Side-chain chemistry of a minibinder against elongation factor Ts

How do you cover a surface where oily side chains lie right beside charged ones? This site on elongation factor Ts posed that problem, with methionines, alanines and a proline set among acidic and basic residues. Our binder was a helical miniprotein of 81 residues.

Here is the target: MGTISASLVKELREKTGAGMMDCKEALTACDGDIEKAVDFLRQKGLAKAAKRSGRETSEGIVESYIHMGGKIGVMVEVNCESDFVAKTDDFKEFARNVAMQIAATNPAGIAPEDVPADLLERERQVYRAQVLEMGKPENMVDKIVDGKIKKFFKESCLIEQQYVKNPDITIGDYLNETVAKIGESIRIKRFARFALGE

And here is the starting design: SREEEFERTLFNILQKAVESGNFEKYKDAAKFAFFLLAQILPDKEAIKRIFEAFFGEGRTVEERRRALEALRELVEEALAQ

This is the structural model for those sequences.
């Protein structure tokens, strides 16, 4: 049973923004390993977000970002539970960072369920043909195709994307961390991105 | 400004991907940053920024080799789009 120092807890708290007791719990569970404790807190943040995910979110902000003298423009609707939270700096910062992510990465949608089923099936059939052309045994094809679909979601779905401002996490991870910090459900509802000449 | 923050974020991702020694971990973010920097900056500035990210001063021969491999992979990914 290891003793967790106050300085280690402070370091983890500064890295993650999590509460003091949550940081202590994470470090205790991970035997003082900061990197494992960061992962533990991200997983715990996901669990907290899931518990709140069914709550109604009718407040929020429409955030915008215009870049390159008007060559790229984004609008994104981010929802929360209360008007009070909608006005906080933490919520506004989340919305701004999501708008910048959309500008940078041109996602096809927010989450895998937002991908049209016919598009996903067409992508799956393309991948299946590619894998079969490689001569792989039929019993391995579905597993390999599932991996390619996972890569497709990672690039095309906002929530699955590596967060460009902090590439150690996804936008989904950032959302869950923000929910844990603010204590309200947050939803990225919809967006539009325009780029000149597209 | 927000534009400067945005451009700095893109540059930092490229630099981190090259300097980390684990390009594969950051490849997706680096690809987005590389493509977008090339489109949003004047050509001369884009070339300068990309060069600084991949080939900064004081690098060893091995670090420069890794940087060249990372750049080739990003270009190949971009051309496949």
């Amino acid at each position: 049973m290891g003793t967790i120092s106050a300085s280690l807890v402070k370091e983890l708290r500064e890295k993650t923004g999590a509460g003091m007791m949550d940081c202590k719990e994470a470090l205790t569970a991970c035997d003082g390993d900061i990197e494992k404790a960061v992962d533990f807190l991200r997983q715990k943040g996901l669990a907290k977000a899931a518990k709140r995910s069914g709550r109604e979110t009718s407040e929020g902000i429409v955030e915008s970002y215009i870049h390159m003298g008007g060559k790229i423009g984004v609008m994104v609707e981010v929802n929360c539970e209360s008007d009070f939270v909608a006005k906080t700096d933490d919520f506004k910062e989340f919305a701004r960072n999501v708008a910048m992510q959309i500008a940078a990465t041109n996602p096809a949608g927010i989450a895998p369920e937002d991908v049209p089923a016919d598009l996903l099936e067409r992508e799956r059939q393309v991948y299946r043909a590619q894998v079969l052309e490689m001569g792989k045994p039929e019993n391995m094809v579905d597993k390999i195709v599932d991996g390619k679909i996972k890569k497709f979601f990672k690039e095309s779905c906002l929530i699955e994307q590596q967060y460009v401002k902090n590439p150690d996490i996804t936008i989904g991870d950032y959302l869950n961390e923000t929910v844990a910090k603010i204590g309200e459900s947050i939803r990225i509802k919809r967006f539009a991105r325009f780029a000149l000449g597209e | 400004s927000r534009e400067e923050e945005f451009e700095r974020t893109l540059f930092n991702i490229l630099q981190k991907a090259v300097e980390s020694g684990n390009f594969e971990k950051y490849k997706d973010a680096a690809k987005f940053a590389f493509f977008l920097l090339a489109q949003i900056l004047p050509d001369k500035e884009a070339i300068k920024r990309i060069f600084e990210a991949f080939f900064g001063e004081g690098r060893t021969v091995e670090e420069r080799r890794r940087a060249l491999e990372a750049l080739r992979e990003l270009v190949e990914e971009a051309l496949a789009q």

All the structures and outcomes I will describe were computed, and none was measured. Each candidate was made from the best design so far, which I will call the template.

The first candidate changed Phe6 to Val and Gln39 to Arg. Phe6, in the binder's first helix, lay against the target's Tyr65, His67, Met100, Ala103 and Ala104, while Gln39, in the second, had no steady partner. The predicted verdict was an impaired binder, and the template stayed. The candidate could not be placed reliably on the target. Valine may have covered the patch poorly, but either mutation could have been responsible.

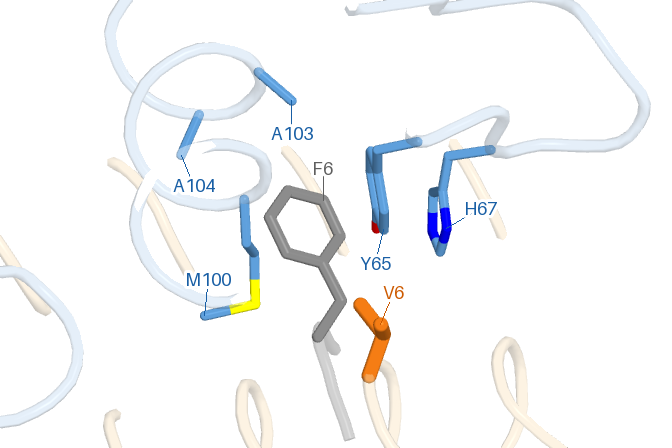
Phe6 to Val, with the old side chain in gray, the new one in orange, and target residues Tyr65, His67, Met100, Ala103 and Ala104 in blue. Throughout, dashed lines are the polar contacts of just the one model drawn; the text counts only contacts that most of the models share.

Next came Phe6 to Leu alone, at that same patch. Compared with the template, it gave looser predicted binding and was dropped. No dependable pose emerged, but being hydrophobic was evidently not enough to replace the ring in this setting.

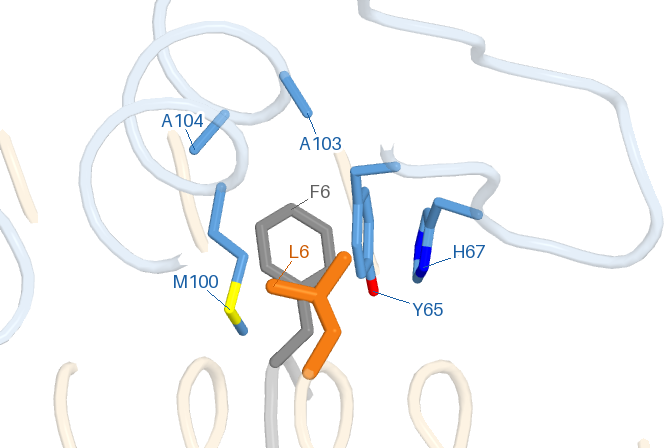
Phe6 to Leu, with the target's Tyr65, His67, Met100, Ala103 and Ala104.

Now consider Glu3 to Thr with Tyr26 to Met. Glu3, in the first helix, touched the target's His67 and hydrogen-bonded to the Met68 backbone. Tyr26, in the second, rested on the target's Pro167 and hydrogen-bonded to Asp168. The pair left predicted affinity about unchanged and was not kept. Thr3 met Met68 and Met26 still covered Pro167, but both hydrogen bonds disappeared. The binder shifted, bringing its Thr9 and Leu10 onto the target's Met100, which perhaps compensated.

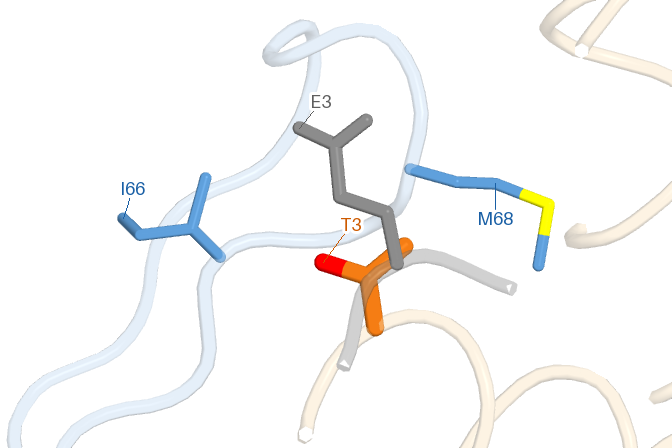
Glu3 to Thr near the target's Ile66 and Met68, with the old binder laid onto the new pose.

Another candidate combined Glu3 to Ser with Glu7 to Gln, replacing two first-helix acids that touched the target's His67. The computed verdict was a weaker binder, so the template stood. Without a trustworthy pose, I cannot point to a contact that explains it.

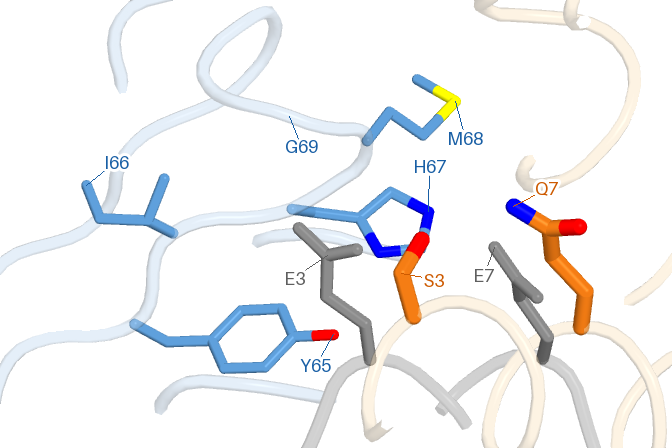
Glu3 to Ser and Glu7 to Gln, beside target residues Tyr65 through Gly69.

Then Glu5 went to Phe and Lys25 to Leu. Glu5 touched the target's Met100 and paired with Lys165; Lys25 paired with the target's Asp168 and made a backbone hydrogen bond to Gln162. Modelled binding was looser than the template's, and both mutations were discarded. The pose was uncertain, though giving up two salt bridges is a plausible cause.

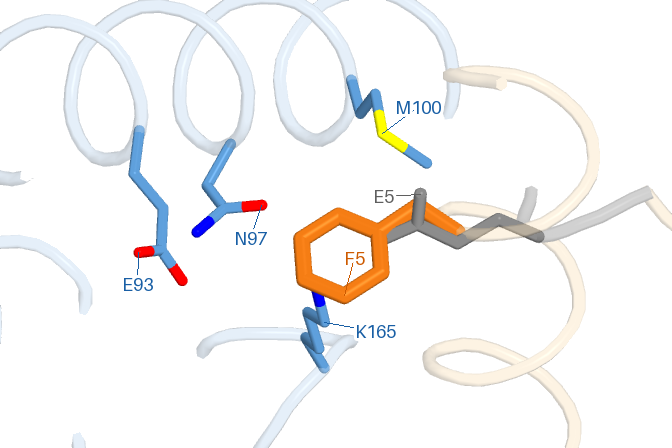
Glu5 to Phe, laid onto the earlier design's pose, with the target's Glu93, Asn97, Met100 and Lys165.

What about Phe6 to Asp? This put a short acid where the ring had spanned the patch around the target's Met100. It raised predicted affinity greatly and became the template. Asp6 kept only the Met100 contact, and the binder moved: its Phe32 gained the target's Ala104 and Val164, and its Phe35 reached Ile72. I would infer that the benefit came partly from reseating the second helix.

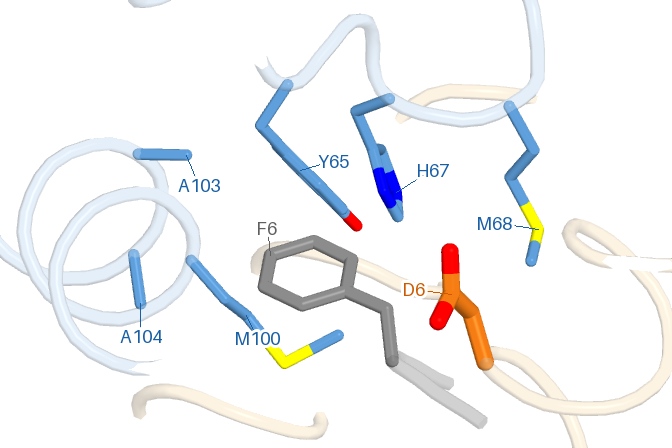
Phe6 to Asp, with the target's Tyr65, His67, Met68, Met100, Ala103 and Ala104.

On that template, Glu3 went to Asn and Phe35 to Lys. They had touched the target's Met68 and Ile72, respectively. The prediction was an equivalent binder, and neither was carried forward. Asn3 stayed on Met68, while Lys35 found no lasting partner. Either the ring's contact mattered little, or something offset its loss, such as the binder's Thr9 reaching the target's Met100.

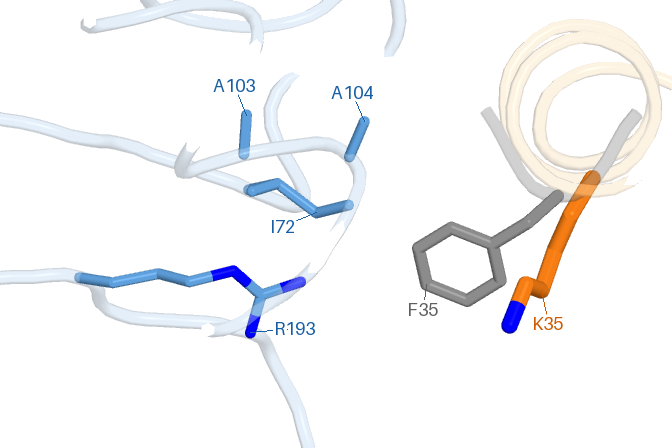
Phe35 to Lys, with the target's Ile72, Ala103, Ala104 and Arg193.

The next candidate paired Asp6 to Leu with Ile13 to Ala. Asp6 sat on the target's Met100, and Ile13, farther along the first helix, on Val164 and Lys165. Computed binding roughly matched the template, which stayed. Leu6 touched the target's Tyr65, Met68 and Met100, Ala13 only grazed Val164, and the binder's Ala29 gained a backbone hydrogen bond to the target's Gln162. Remember that leucine had fared worse than phenylalanine when Ile13 was present. So position 6 apparently did not require a charge, and its preference may have depended on the bulk at 13.

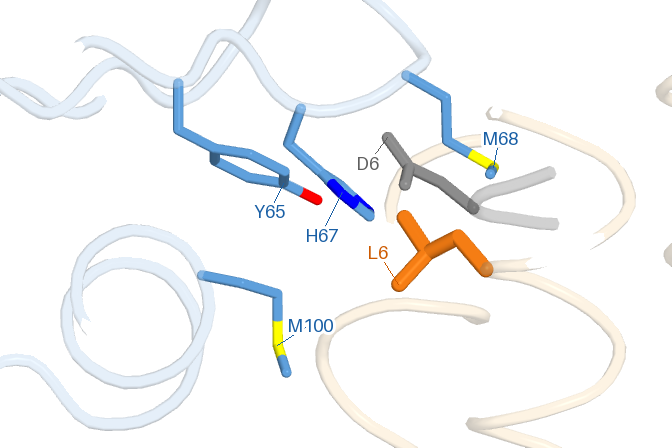
Asp6 to Leu, with the target's Tyr65, His67, Met68 and Met100.

Phe32 to Ser replaced a second-helix ring lying on the target's Ala104, Thr105 and Val164. It left expected affinity about where it was, and the template kept Phe32. Serine only brushed those residues, suggesting that the ring, for all its contacts, brought little net benefit.

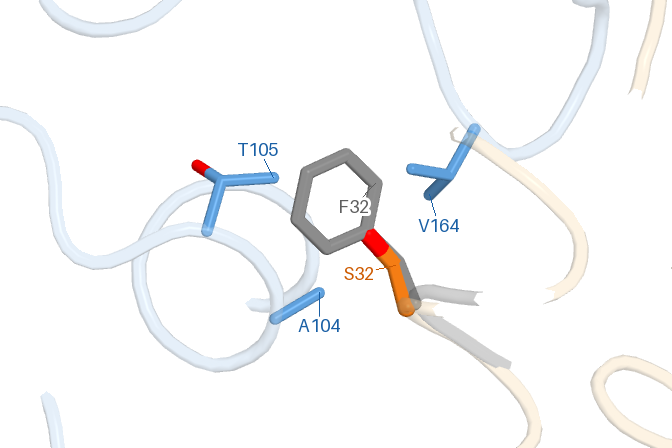
Phe32 to Ser, with the target's Ala104, Thr105 and Val164.

Ile13 to Tyr changed the side chain resting on the target's Val164 and Lys165. The predicted verdict was a severely impaired binder, and isoleucine stayed. There was no reliable pose to inspect, but the ring was probably too large to fit against that target loop.

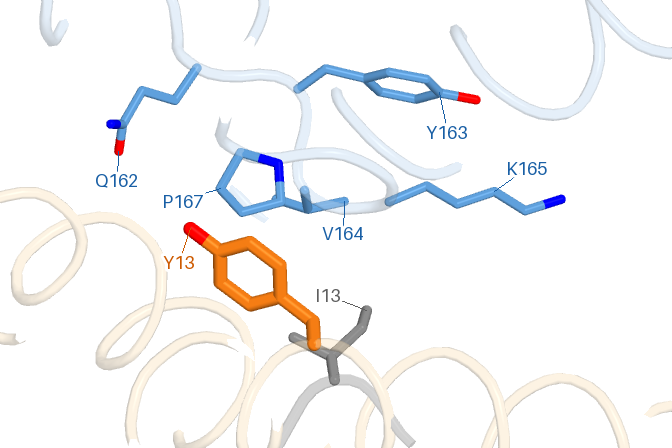
Ile13 to Tyr, with the target's Gln162, Tyr163, Val164, Lys165 and Pro167.

Now take Glu3 to Gln with Glu7 to Asn. Glu3 leaned on the target's Met68, which Glu7 scarcely reached. Against the template, predicted binding was far tighter, and both mutations were carried forward. Both amides lay on Met68, the binder's Asp6 gained a salt bridge to the target's Lys165, and its Ile13 reached Pro167. Neutral amides may be easier than acids to bury beside methionine. Yet serine and glutamine had also removed these charges, unfavorably, in the starting design, so side-chain shape or the shifted pose probably mattered too.

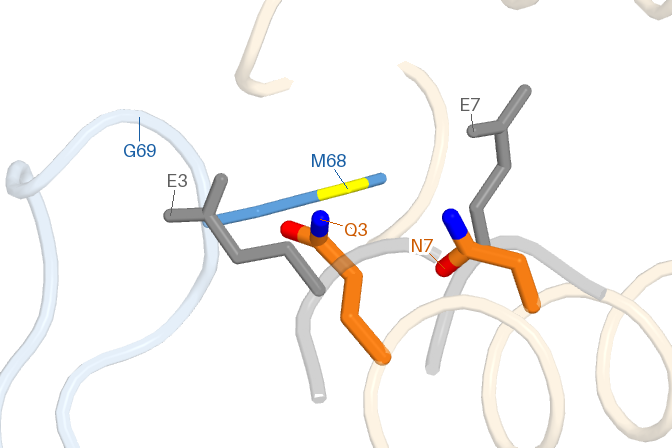
Glu3 to Gln and Glu7 to Asn, with the target's Met68 and Gly69.

Then came Ile13 to Val with Phe32 to Gly. Ile13 now touched the target's Lys165 and Pro167, and Phe32 still covered Ala104, Thr105 and Val164. Together they raised modelled affinity, giving a new template. Val13 kept both contacts, while Gly32 hardly touched the target. The binder's Ala29 gained a backbone hydrogen bond to the target's Gln162 and its Leu36 reached Ala103, although its Lys25 lost the salt bridge to Asp168. Less bulk may have let the helices settle, but neither mutation can take the credit alone.

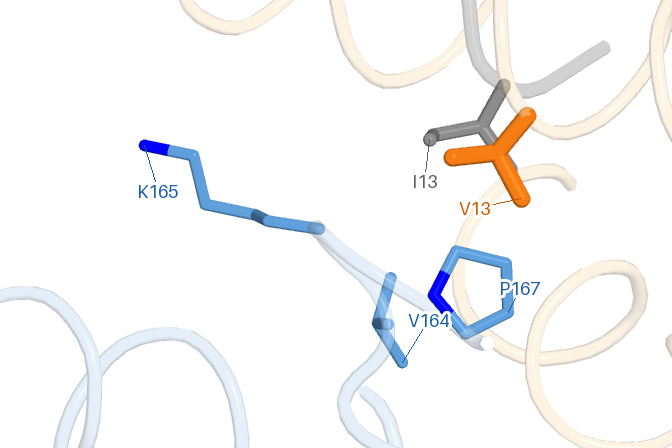
Ile13 to Val, with the target's Val164, Lys165 and Pro167.

Gly32 to Gln and Leu36 to Phe both changed the second helix. Gly32 skimmed the target's Ala104 and Val164, and Leu36 nestled against His67, Ala103 and Ala104. The computed verdict was a much poorer binder, which was set aside. Gln32 touched the target's Thr105 and Val164, and Phe36 added Tyr65 and Met100, but the binder's Phe35 came off Ile72 and Ala104. The added bulk may have wedged that part of the helix away.

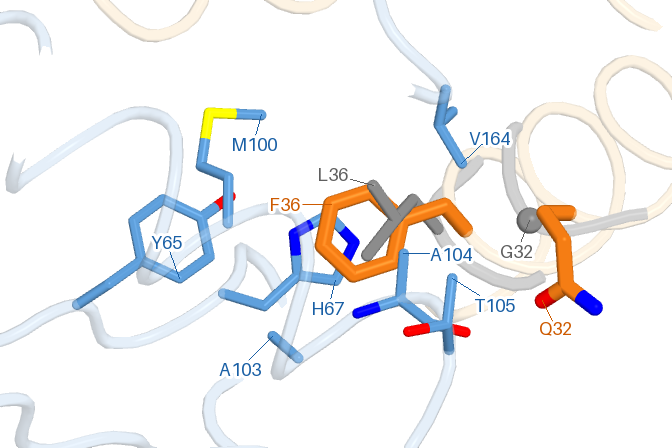
Leu36 to Phe and Gly32 to Gln, with target residues including Tyr65, His67, Met100, Thr105 and Val164.

Asn7 to Ser shortened a first-helix side chain lying on the target's Met68. Predicted binding was comparable to the template's, so Asn7 remained. Serine made only glancing contact with Met68, which suggests that close packing from this position was dispensable.

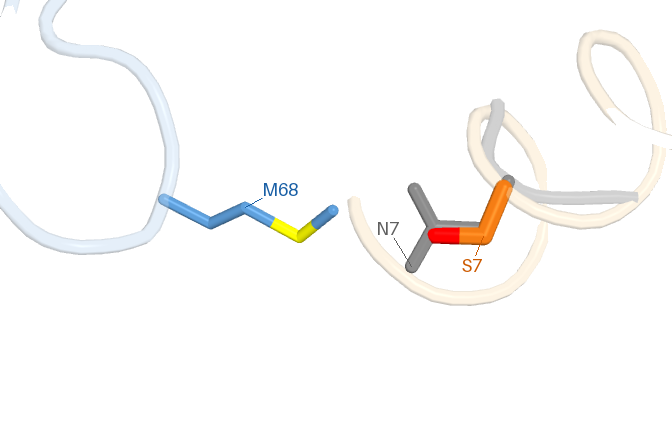
Asn7 to Ser, with the target's Met68.

Another candidate joined Ala29 to Arg with Leu79 to Asn. Ala29, in the second helix, sat against the target's Gln162 and Pro167, with a backbone hydrogen bond to the former. Leu79, in the fourth helix, just brushed the target's Met68. The pair lowered predicted affinity sharply and was rejected. Arg29 touched the same residues and Asn79 remained marginal, but binder positions 25 and 29 both lost their backbone hydrogen bonds to Gln162, and the binder's Asn7 left Met68. Crowding by arginine seems the likelier cause, though it was not tested alone.

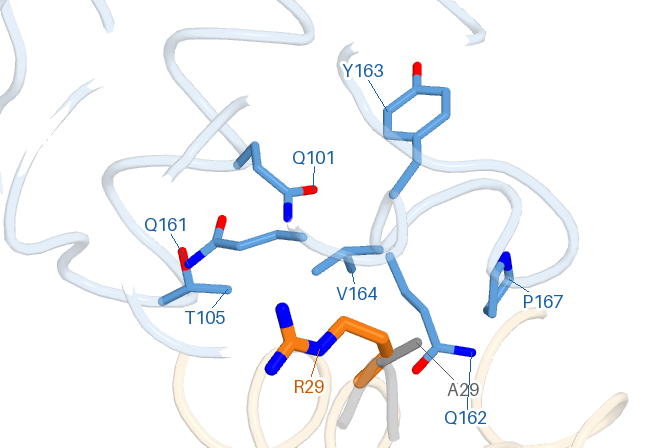
Ala29 to Arg, with target residues including Gln162, Val164 and Pro167.

The best design overall therefore carried Glu3 to Gln, Phe6 to Asp, Glu7 to Asn, Ile13 to Val and Phe32 to Gly. It ranked far above the start, and its interface was predicted with confidence.

Here is its sequence: SRQEEDNRTLFNVLQKAVESGNFEKYKDAAKGAFFLLAQILPDKEAIKRIFEAFFGEGRTVEERRRALEALRELVEEALAQ

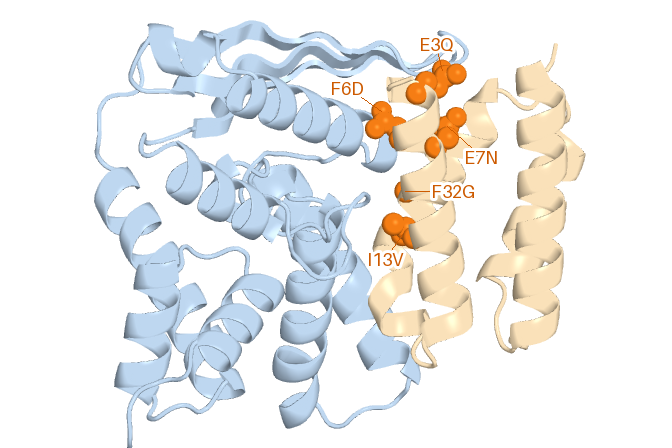
The whole final complex, with the target in pale blue, the binder in pale orange, and side chains that differ from the start as orange spheres.

So what does this target want? On the binder's first helix, the predictions favor neutral polar residues at 3 and 7, beside the target's Met68. They favor aspartate at 6, which ended up touching the target's Met100 and pairing with Arg96 and Lys165, and a modest aliphatic residue at 13, against Lys165 and Pro167. On the second helix, they favor alanine at 29, close to the target's Gln162, and leucine at 36, against His67, Ala103 and Ala104, while position 32 needs no side chain. The binder's Lys16 and Tyr26 also engaged the target's Asp168, although their individual worth was not established.

The predictions argue against tyrosine at 13 and, from paired mutations only, against enlarging 29, enlarging 32 and 36 together, or trading the charges at 5 and 25 for hydrophobic groups. Overall, they appear to favor side chains that let both helices sit down together, even when a larger one would touch more of the target.